Refining a minibinder against a ChrR-like cupin protein

The target is a ChrR-like cupin domain-containing protein from Pseudomonadota.

Target sequence: MTSQTATASSRDTLLSLDPASLPWVPWAMPGTQFKLLSADPESGRFSLMIRLEKNCNAPSHRHIGAVEGLVLEGGFHYDDAPDVRYTAGMYVLERDGAVHRPVSPEGAVMFAVFHGPIEGLDDEGNVTGRIGCGWHVRTWGAALAAISSPSPSR

Starting binder sequence: MTIEEKIKKLLEEIKEKYKDKGYDIELGFKNEGKGFYALIIENKKEETFYLLQASVNKENVEEIVDKIFDKAVEIIKQ

The predicted pose of the binder on its target:
């Protein structure tokens, strides 16, 4: 079967990304920012670096599909379970339909994979918006365009 | 030819060659020498967005840009 030599050549065609080279972009929830790492419009899956600002207290939201997160810096807890703190190195799985409100007194950075869109909720539980794969690609693109053009080309 | 001139040429070529396919193609960001490039491809009919991005450095930027545009063609041709 294929040798390591042939496999190594195949792997050289993959694109890779150092998240440190990417800018933080304001996210839909106050006190949060993101970097878009990947997006698959066919499945609706997208992956982000997420930053929760110090003293972050984002509004409640619901996930359509599972969310898998890995905390990289700082930490957060959910408002209804303040004794359970998630800190660097910890993996967090949020099931399809999970509703929660993250709180981060110290701030946090995490990597997360979203298997579907995020629904923002008002105080009465009504959906106020939905942001999925397409929204993130458009928002990311607009933010990058604003940063990369210090003077407009003709 | 600079990398910026090469990217502009590649964008013009792909837009002209595939103009009847209904895709809108934009370069999201560029950084000379150290950074990343992002190409965003919108299929206007299906309202779908594709993202192709990768980190670059002075040694690999031309190769990575070529790979990004090759992958863009693959998306558009399917």
């Amino acid at each position: 079967m294929t040798s390591q030599t042939a496999t190594a050549s195949s792997r050289d065609t993959l694109l890779s990304l150092d998240p440190a080279s990417l800018p933080w972009v304001p996210w839909a929830m106050p006190g949060t920012q993101f970097k878009l790492l990947s997006a698959d419009p066919e499945s609706g899956r997208f992956s982000l670096m997420i930053r929760l600002e110090k003293n972050c207290n984002a509004p409640s939201h619901r996930h359509i599909g599972a969310v898998e997160g890995l905390v990289l810096e700082g930490g957060f807890h959910y408002d209804d379970a303040p004794d359970v703190r998630y800190t660097a190195g910890m993996y967090v799985l949020e099931r399809d339909g999970a509703v929660h409100r993250p709180v981060s007194p110290e701030g946090a950075v995490m990597f997360a994979v979203f298997h579907g869109p995020i629904e923002g909720l008002d105080d009465e539980g009504n959906v106020t918006g939905r942001i999925g794969c397409g929204w993130h690609v458009r928002t990311w693109g607009a933010a990058l365009a604003a940063i990369s053009s210090p003077s407009p080309s003709r | 030819m600079t990398i910026e001139e090469k990217i502009k040429k590649l964008l013009e070529e792909i837009k002209e060659k595939y103009k009847d396919k209904g895709y809108d193609i934009e370069l999201g960001f560029k950084n000379e020498g150290k950074g990343f490039y992002a190409l965003i491809i919108e299929n206007k009919k299906e309202e779908t967005f594709y993202l192709l991005q990768a980190s670059v450095n002075k040694e690999n930027v031309e190769e990575i840009v070529d790979k990004i545009f090759d992958k863009a063609v693959e998306i558009i041709k399917q």

All structures and changes in binding described here come from computation, not from measurement.

What happens when the binder's first strand has leucine 27 changed to alanine and glycine 28 to histidine? Leu27 has no lasting contact with the target, and Gly28 only grazes target Leu144 and Ser148. The variant outperforms the start in silico, and both substitutions are carried forward. His28 rests against target Leu144 and Ala145, while neighbouring binder Phe29 gains a backbone hydrogen bond with target Ser149. The histidine probably fills space that glycine left empty beside the target's helix, though Ala27 may share the credit.

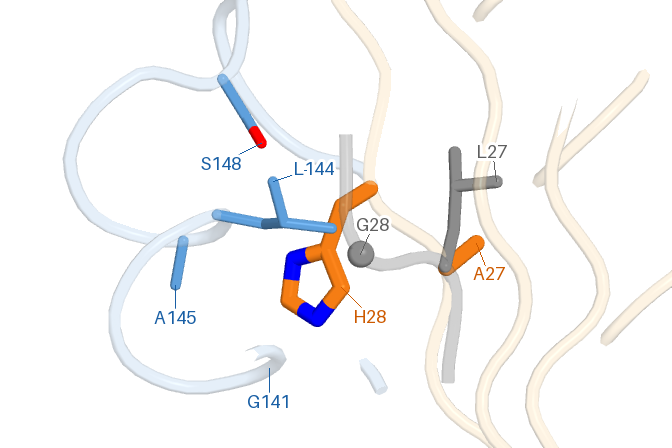
Glycine 28 to histidine and leucine 27 to alanine near target Leu144, Ala145 and Ser148, with old side chains gray, new ones orange and target residues blue. Throughout, dashed lines are the polar contacts of just the one model drawn; the text counts only contacts that most of the models share.

How does the binder fare with alanine 38 to leucine, tyrosine 50 to tryptophan and lysine 71 to glutamine? Ala38, on the second strand, brushes target Leu144; Tyr50, on the third, lies against target Pro41; and Lys71, on the second helix, covers target Leu15. This step underperforms the best design so far in silico and is dropped. Leu38 reaches Leu144 and Trp50 keeps Pro41, but Gln71 scarcely meets Leu15, and binder Ile64 and Lys67 lose their hold on it. Uncovering that hydrophobic side chain may be the cost.

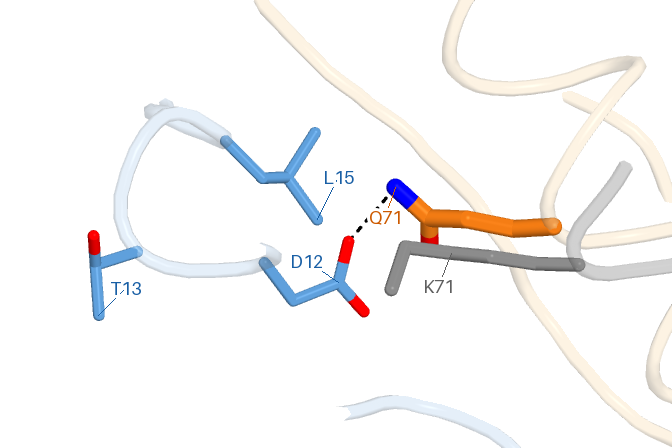
Lysine 71 to glutamine, with target Asp12, Thr13 and Leu15.

What about phenylalanine 36 to isoleucine on the second strand, with leucine 51 to methionine and glutamine 53 to leucine on the third? Phe36 touches target Leu22, Leu144 and Ile147, and Leu51 touches target Leu36, Val137 and Trp140. Gln53 lies on target Leu17 and hydrogen bonds to Trp140 and the backbone of Leu36 and Leu37. In silico, the variant underperforms by a wide margin and is discarded. It cannot be placed reliably on the target, so its contacts are unknown. Leucine cannot form glutamine's side-chain hydrogen bonds, a plausible cause, although the other substitutions may also disturb the fit.

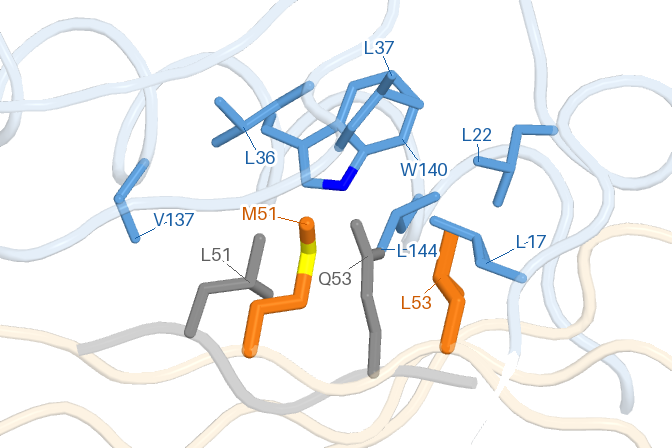
Glutamine 53 to leucine and leucine 51 to methionine, overlaid on the earlier design's pose, with target Leu17, Leu36, Leu37 and Trp140.

Does anything change with leucine 11 to glutamine, lysine 15 to tyrosine and tyrosine 50 to histidine? From the binder's first helix, Leu11 skims target Ser153 and Lys15 hydrogen bonds to the backbone of target Arg154, while Tyr50 sits on target Pro41. The computed result is about level, and the substitutions are not kept. Both helix contacts disappear, suggesting that they contribute little, and His50 still offers a ring to Pro41.

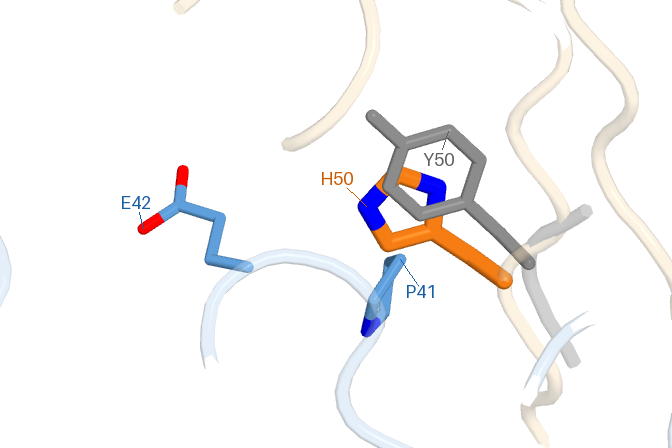
Tyrosine 50 to histidine beside target Pro41 and Glu42.

What follows from asparagine 31 to leucine in a binder loop, plus threonine 48 to arginine and phenylalanine 49 to tyrosine on the third strand? Asn31 and Thr48 lightly touch target Ser149 and Pro41, respectively, and Phe49 lies across target Gly134, Val137 and Arg138. This combination outperforms the best design so far in silico and replaces it. Arg48 forms a salt bridge with target Glu42, Tyr49 keeps the same helical patch, and Leu31 makes no stable contact. The new charge pair is the likeliest explanation, but it is not tested alone.

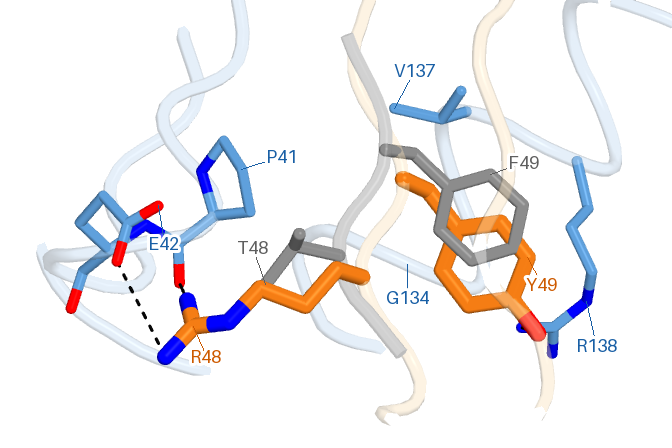
Phenylalanine 49 to tyrosine and threonine 48 to arginine, with target Glu42, Gly134, Val137 and Arg138.

What do glutamate 74 to lysine and isoleucine 76 to valine do? Both positions are on the binder's second helix, without persistent target contacts. Performance in silico is essentially unchanged, and neither substitution is retained. The new side chains also stay clear of the target. A hydrogen bond from binder His28 to target Ser148, gained in the previous step, vanishes at no evident cost.

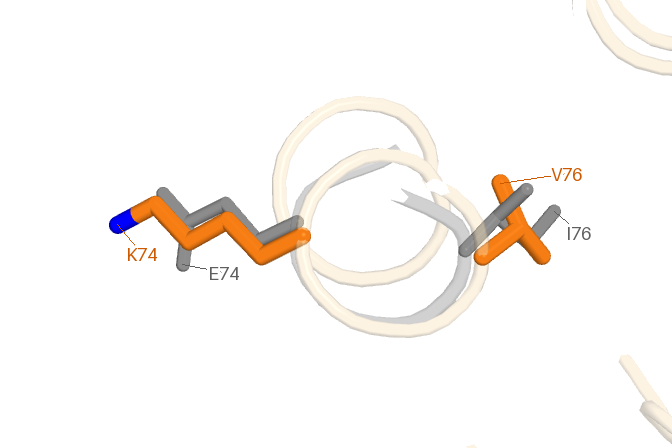
Glutamate 74 to lysine and isoleucine 76 to valine, with no target residue near enough to draw.

Where does glutamine 53 to arginine lead, alongside the binder's glutamate 42 to lysine and glutamate 63 to aspartate? Gln53 bonds to target Leu36, Leu37 and Trp140. The binder's own Glu42, on the second strand, has no regular target partner, and Glu63, on the second helix, grazes target Asp12 and Thr13. The design underperforms in silico and is set aside. The binder shifts, and Arg53 bonds to the backbone of target Leu14, Leu15 and Leu37, giving up Leu36 and Trp140. Arginine may be too long for the polar site that glutamine fits.

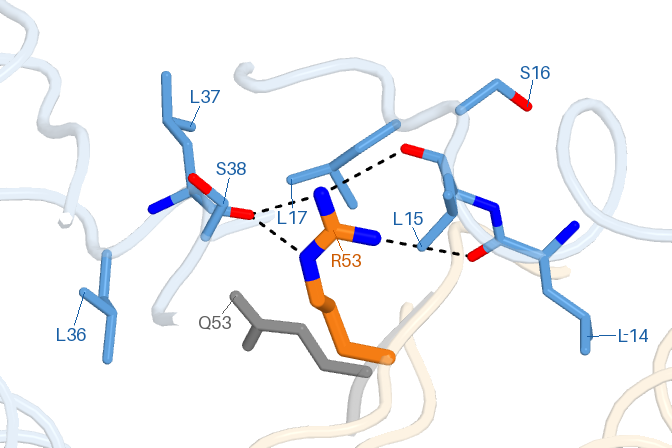
Glutamine 53 to arginine among target Leu14, Leu15, Leu17, Leu36 and Leu37.

What if phenylalanine 29 goes to threonine and tyrosine 50 to leucine? Binder Phe29 pairs its backbone with target Ser149 and leans on Pro150, while Tyr50 touches target Pro41 and now hydrogen bonds to target Glu42. In silico this pair underperforms, so the best design so far stands. Thr29 only brushes target Ser148, and Leu50 has no sustained contact. Aromatic rings often stack well on prolines, and losing either pairing could explain the decline.

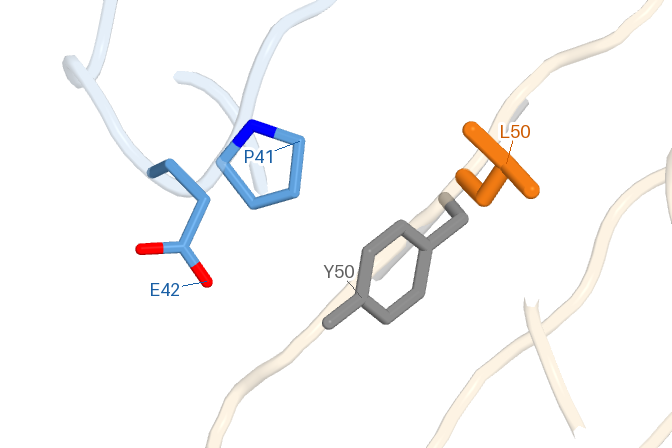
Tyrosine 50 to leucine, with target Pro41 and Glu42.

How do leucine 10 to lysine, in the binder's first helix, and tyrosine 23 to phenylalanine, in a loop, affect things? Neither original residue engages the target. The variant roughly ties in silico and is not adopted. Lys10 and Phe23 remain outside the interface, which probably accounts for the tie.

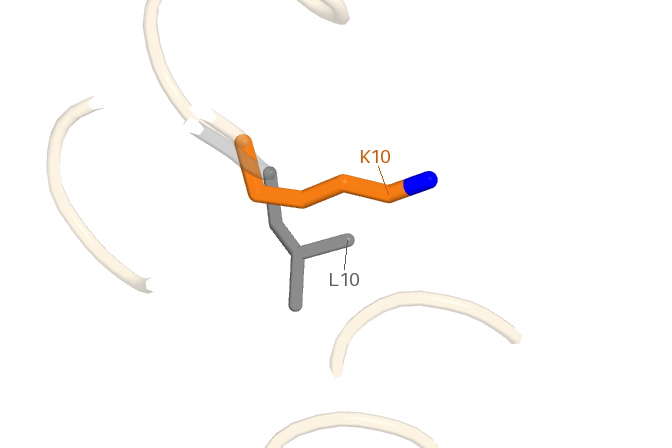
Leucine 10 to lysine, with no target residue within drawing range.

And if leucine 10 to lysine comes with lysine 17 to glutamate and isoleucine 68 to leucine? The first two positions, on the first helix, lack target partners, whereas Ile68, on the second, presses on target Leu15. Predicted binding hardly moves, and nothing is carried forward. Leu68 still meets Leu15, so a similar hydrophobic side chain appears to serve as well.

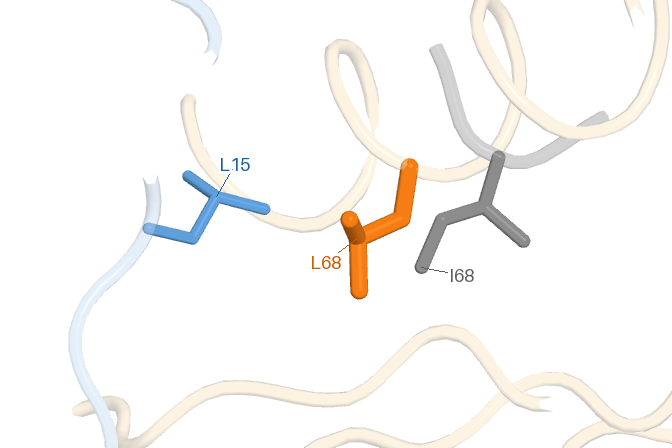
Isoleucine 68 to leucine beside target Leu15.

What comes of the binder's glutamate 42 to leucine, arginine 48 to lysine and tyrosine 49 to leucine? Position 42 is off the interface, Arg48 pairs with target Glu42, and Tyr49 covers target Gly134, Val137 and Arg138. The result underperforms in silico and is left behind. Lys48 and Leu49 keep those partners, but the binder moves, separating its His28 from target Leu144 and breaking the salt bridge between its Lys34 and target Asp18. Side-chain shape may help set the binder's position, though the contacts do not reveal which substitution is responsible.

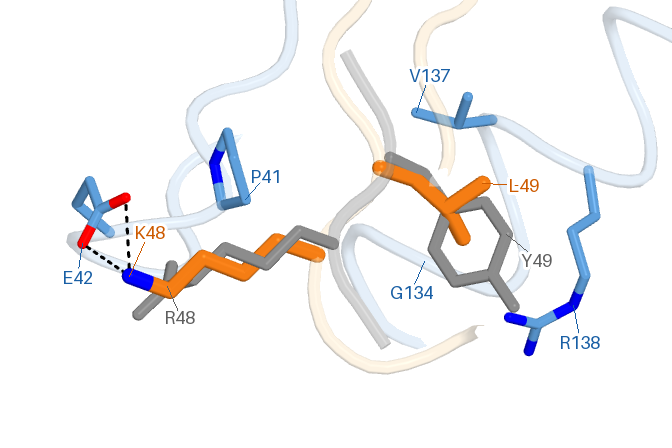
Tyrosine 49 to leucine and arginine 48 to lysine, with target Glu42, Gly134, Val137 and Arg138.

How does isoleucine 68 to leucine do when paired with tyrosine 37 to leucine? Binder Ile68 touches target Leu15, and Tyr37, on the second strand, has no firm target contact. This step comes out about even in silico and is not kept. Leu68 again preserves the Leu15 contact, and the binder's new Leu37 stays unengaged. Binder Gln53 loses its bond to target Leu37 but gains contact with target Leu22, so some rearrangement there seems tolerable.

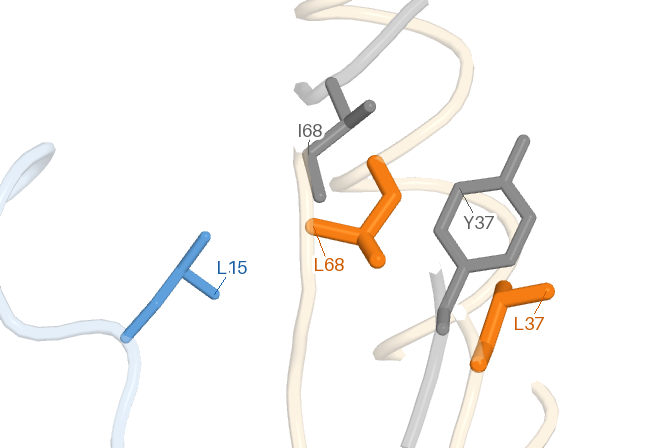
Isoleucine 68 to leucine and tyrosine 37 to leucine, with target Leu15.

What is the effect of alanine 54 to arginine and glutamate 63 to arginine? Ala54, on the third strand, sits against target Leu15, and Glu63 skims target Asp12 and Thr13. The pair underperforms in silico and is rejected. Arg54 still touches Leu15 and Arg63 finds no partner, while the binder shifts and its Tyr50 loses the bond to target Glu42. A bulky, charged residue may fit poorly where alanine tucked in.

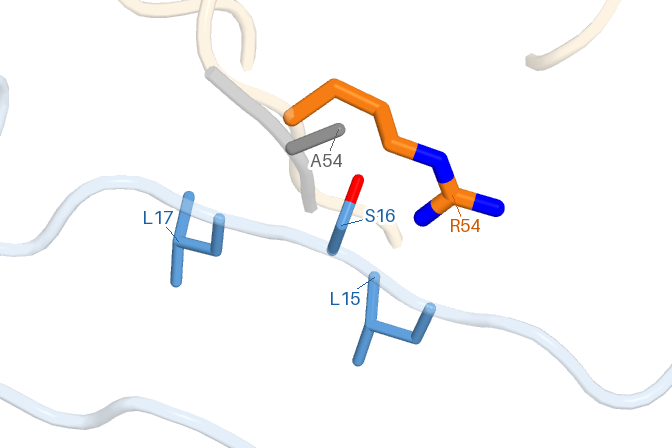
Alanine 54 to arginine near target Leu15, Ser16 and Leu17.

How about lysine 34 to glutamine, phenylalanine 36 to methionine and tyrosine 50 to phenylalanine? Lys34, in a binder loop, pairs with target Asp18 and touches Ala20 and Ser21. Phe36 spans target Leu22, Leu144 and Ile147, and Tyr50 engages target Pro41 and Glu42. Together the substitutions underperform in silico, and none is retained. Gln34 loses the salt bridge, Met36 keeps only Leu144, and Phe50 lacks the hydroxyl that bonded to Glu42. Any of these losses could contribute.

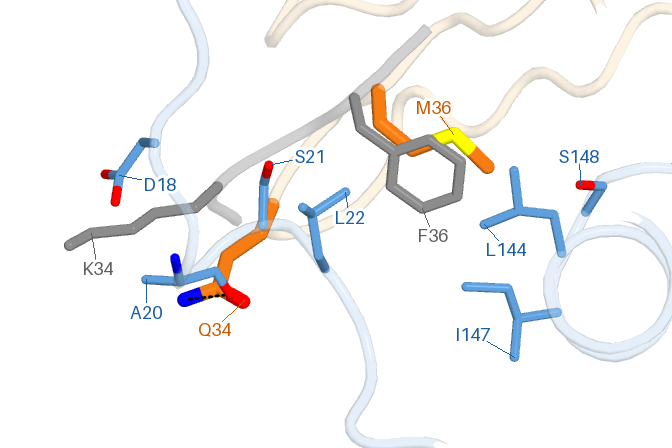
Phenylalanine 36 to methionine and lysine 34 to glutamine, with target Asp18, Leu22, Leu144 and Ile147.

What happens with phenylalanine 36 to asparagine, tyrosine 49 to asparagine and serine 55 to histidine? The two rings cover patches around target Leu144 and Val137, respectively. Ser55, on the third strand, pairs backbones with target Ser16 and hydrogen bonds to target Ser21 and the Asp18 backbone. The variant underperforms the best design so far in silico and goes no further. Asn36 retains only target Leu22, and Asn49 only target Val137. His55 holds on to Ser16 but loses Asp18 and Ser21. Small polar residues probably cover these patches less well than rings, and the lost serine bonds may add to the cost.

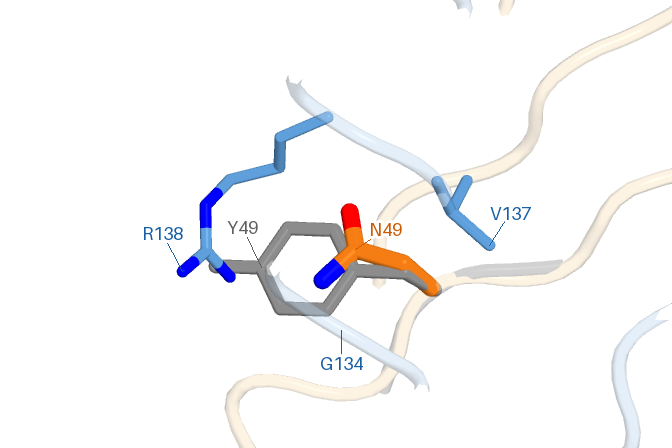
Tyrosine 49 to asparagine beside target Gly134, Val137 and Arg138.

Where do isoleucine 40 to valine and glutamate 74 to lysine leave the binder? Ile40, on the second strand, rests on target Val137 and Gly141, while Glu74 is away from the interface. There is little difference in silico, and the best design so far stays. The shorter Val40 only just reaches those residues, suggesting that close packing here is not essential.

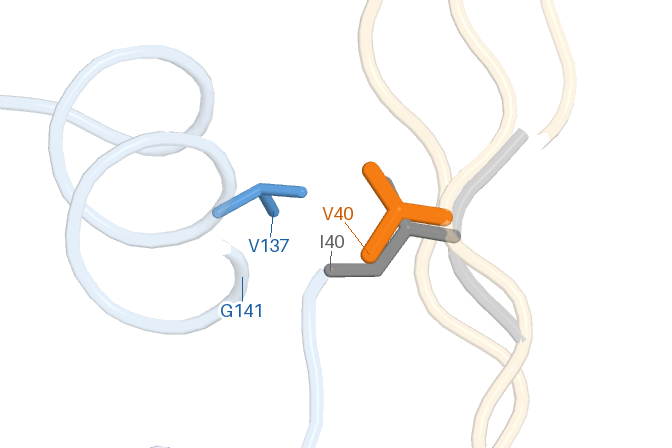
Isoleucine 40 to valine, with target Val137 and Gly141.

What results from histidine 28 to isoleucine, leucine 51 to methionine and serine 55 to alanine? His28 meets target Leu144, Ala145 and Ser148, Leu51 nestles against target Leu36 and Trp140, and Ser55 bonds to target Ser16, Asp18 and Ser21. In silico, the combination underperforms and is dropped. Ile28 stays on the target's helix without the Ser148 bond, and Met51 trades Trp140 for target Ser38 and Val137. Ala55 keeps the backbone pairing but loses the Asp18 and Ser21 bonds. The missing hydroxyl and the lost tryptophan contact are both plausible causes.

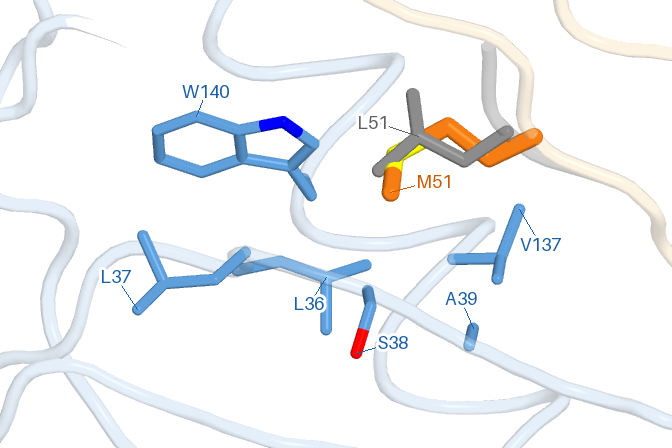
Leucine 51 to methionine among target Leu36, Ser38, Val137 and Trp140.

How does the binder respond to phenylalanine 29 to tryptophan, glutamate 42 to glutamine and arginine 48 to glycine? Phe29 engages target Ser149 and Pro150, binder position 42 has no target partner, and Arg48 pairs with target Glu42. This step underperforms in silico and is not adopted. Trp29 bonds to target Ser148 and Ser149 but leaves Pro150, and Gly48 cannot form a salt bridge. Losing the charge pair probably matters, and glycine may also loosen the strand.

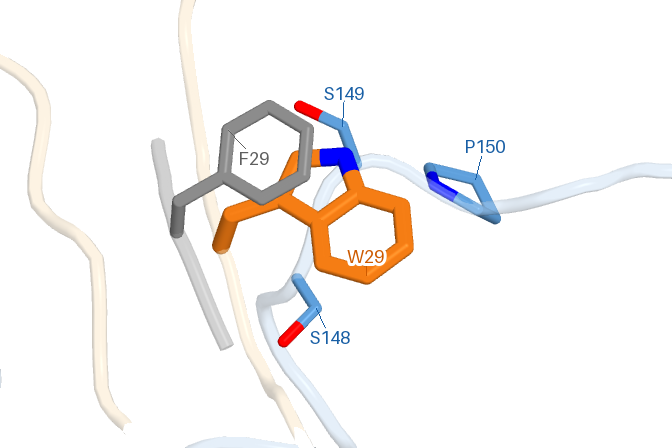
Phenylalanine 29 to tryptophan near target Ser148, Ser149 and Pro150.

The best design overall comes from the fifth step and far outperforms the start in silico, with a confidently predicted interface. It carries leucine 27 to alanine, glycine 28 to histidine, asparagine 31 to leucine, threonine 48 to arginine and phenylalanine 49 to tyrosine.

Final binder sequence: MTIEEKIKKLLEEIKEKYKDKGYDIEAHFKLEGKGFYALIIENKKEERYYLLQASVNKENVEEIVDKIFDKAVEIIKQ

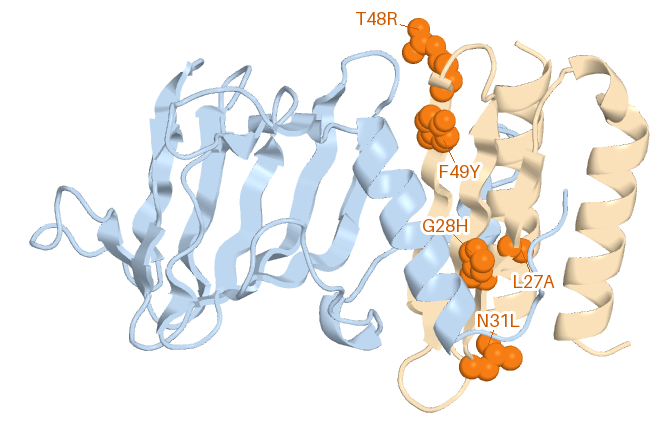
The whole final complex, with the target pale blue, the binder pale orange and side chains that differ from the start as orange spheres.

Because substitutions always come in groups, the preferences at single positions are inferences. Along the binder's third strand, the predictions favor arginine at 48 facing target Glu42, an aromatic ring at 49 over target Gly134, Val137 and Arg138, and tyrosine at 50 beside target Pro41 and Glu42. They also favor leucine at 51 against target Leu36 and Trp140, a small residue at 54, and the hydrogen bonding of Gln53 and Ser55 to the target's backbone and side chains.

Around that strand, the favored binder has His28 on target Leu144 and Ala145, Phe29 on target Pro150, a positive charge at 34 for target Asp18, and Phe36 between target Leu22 and Leu144. Its Ile64, Lys67, Lys71 and either isoleucine or leucine at 68 cover target Leu15. Substitutions away from the interface make little computed difference. The predictions argue against replacing the contacting rings with non-aromatic side chains, removing the salt bridges, crowding position 54 or giving up glutamine at 53.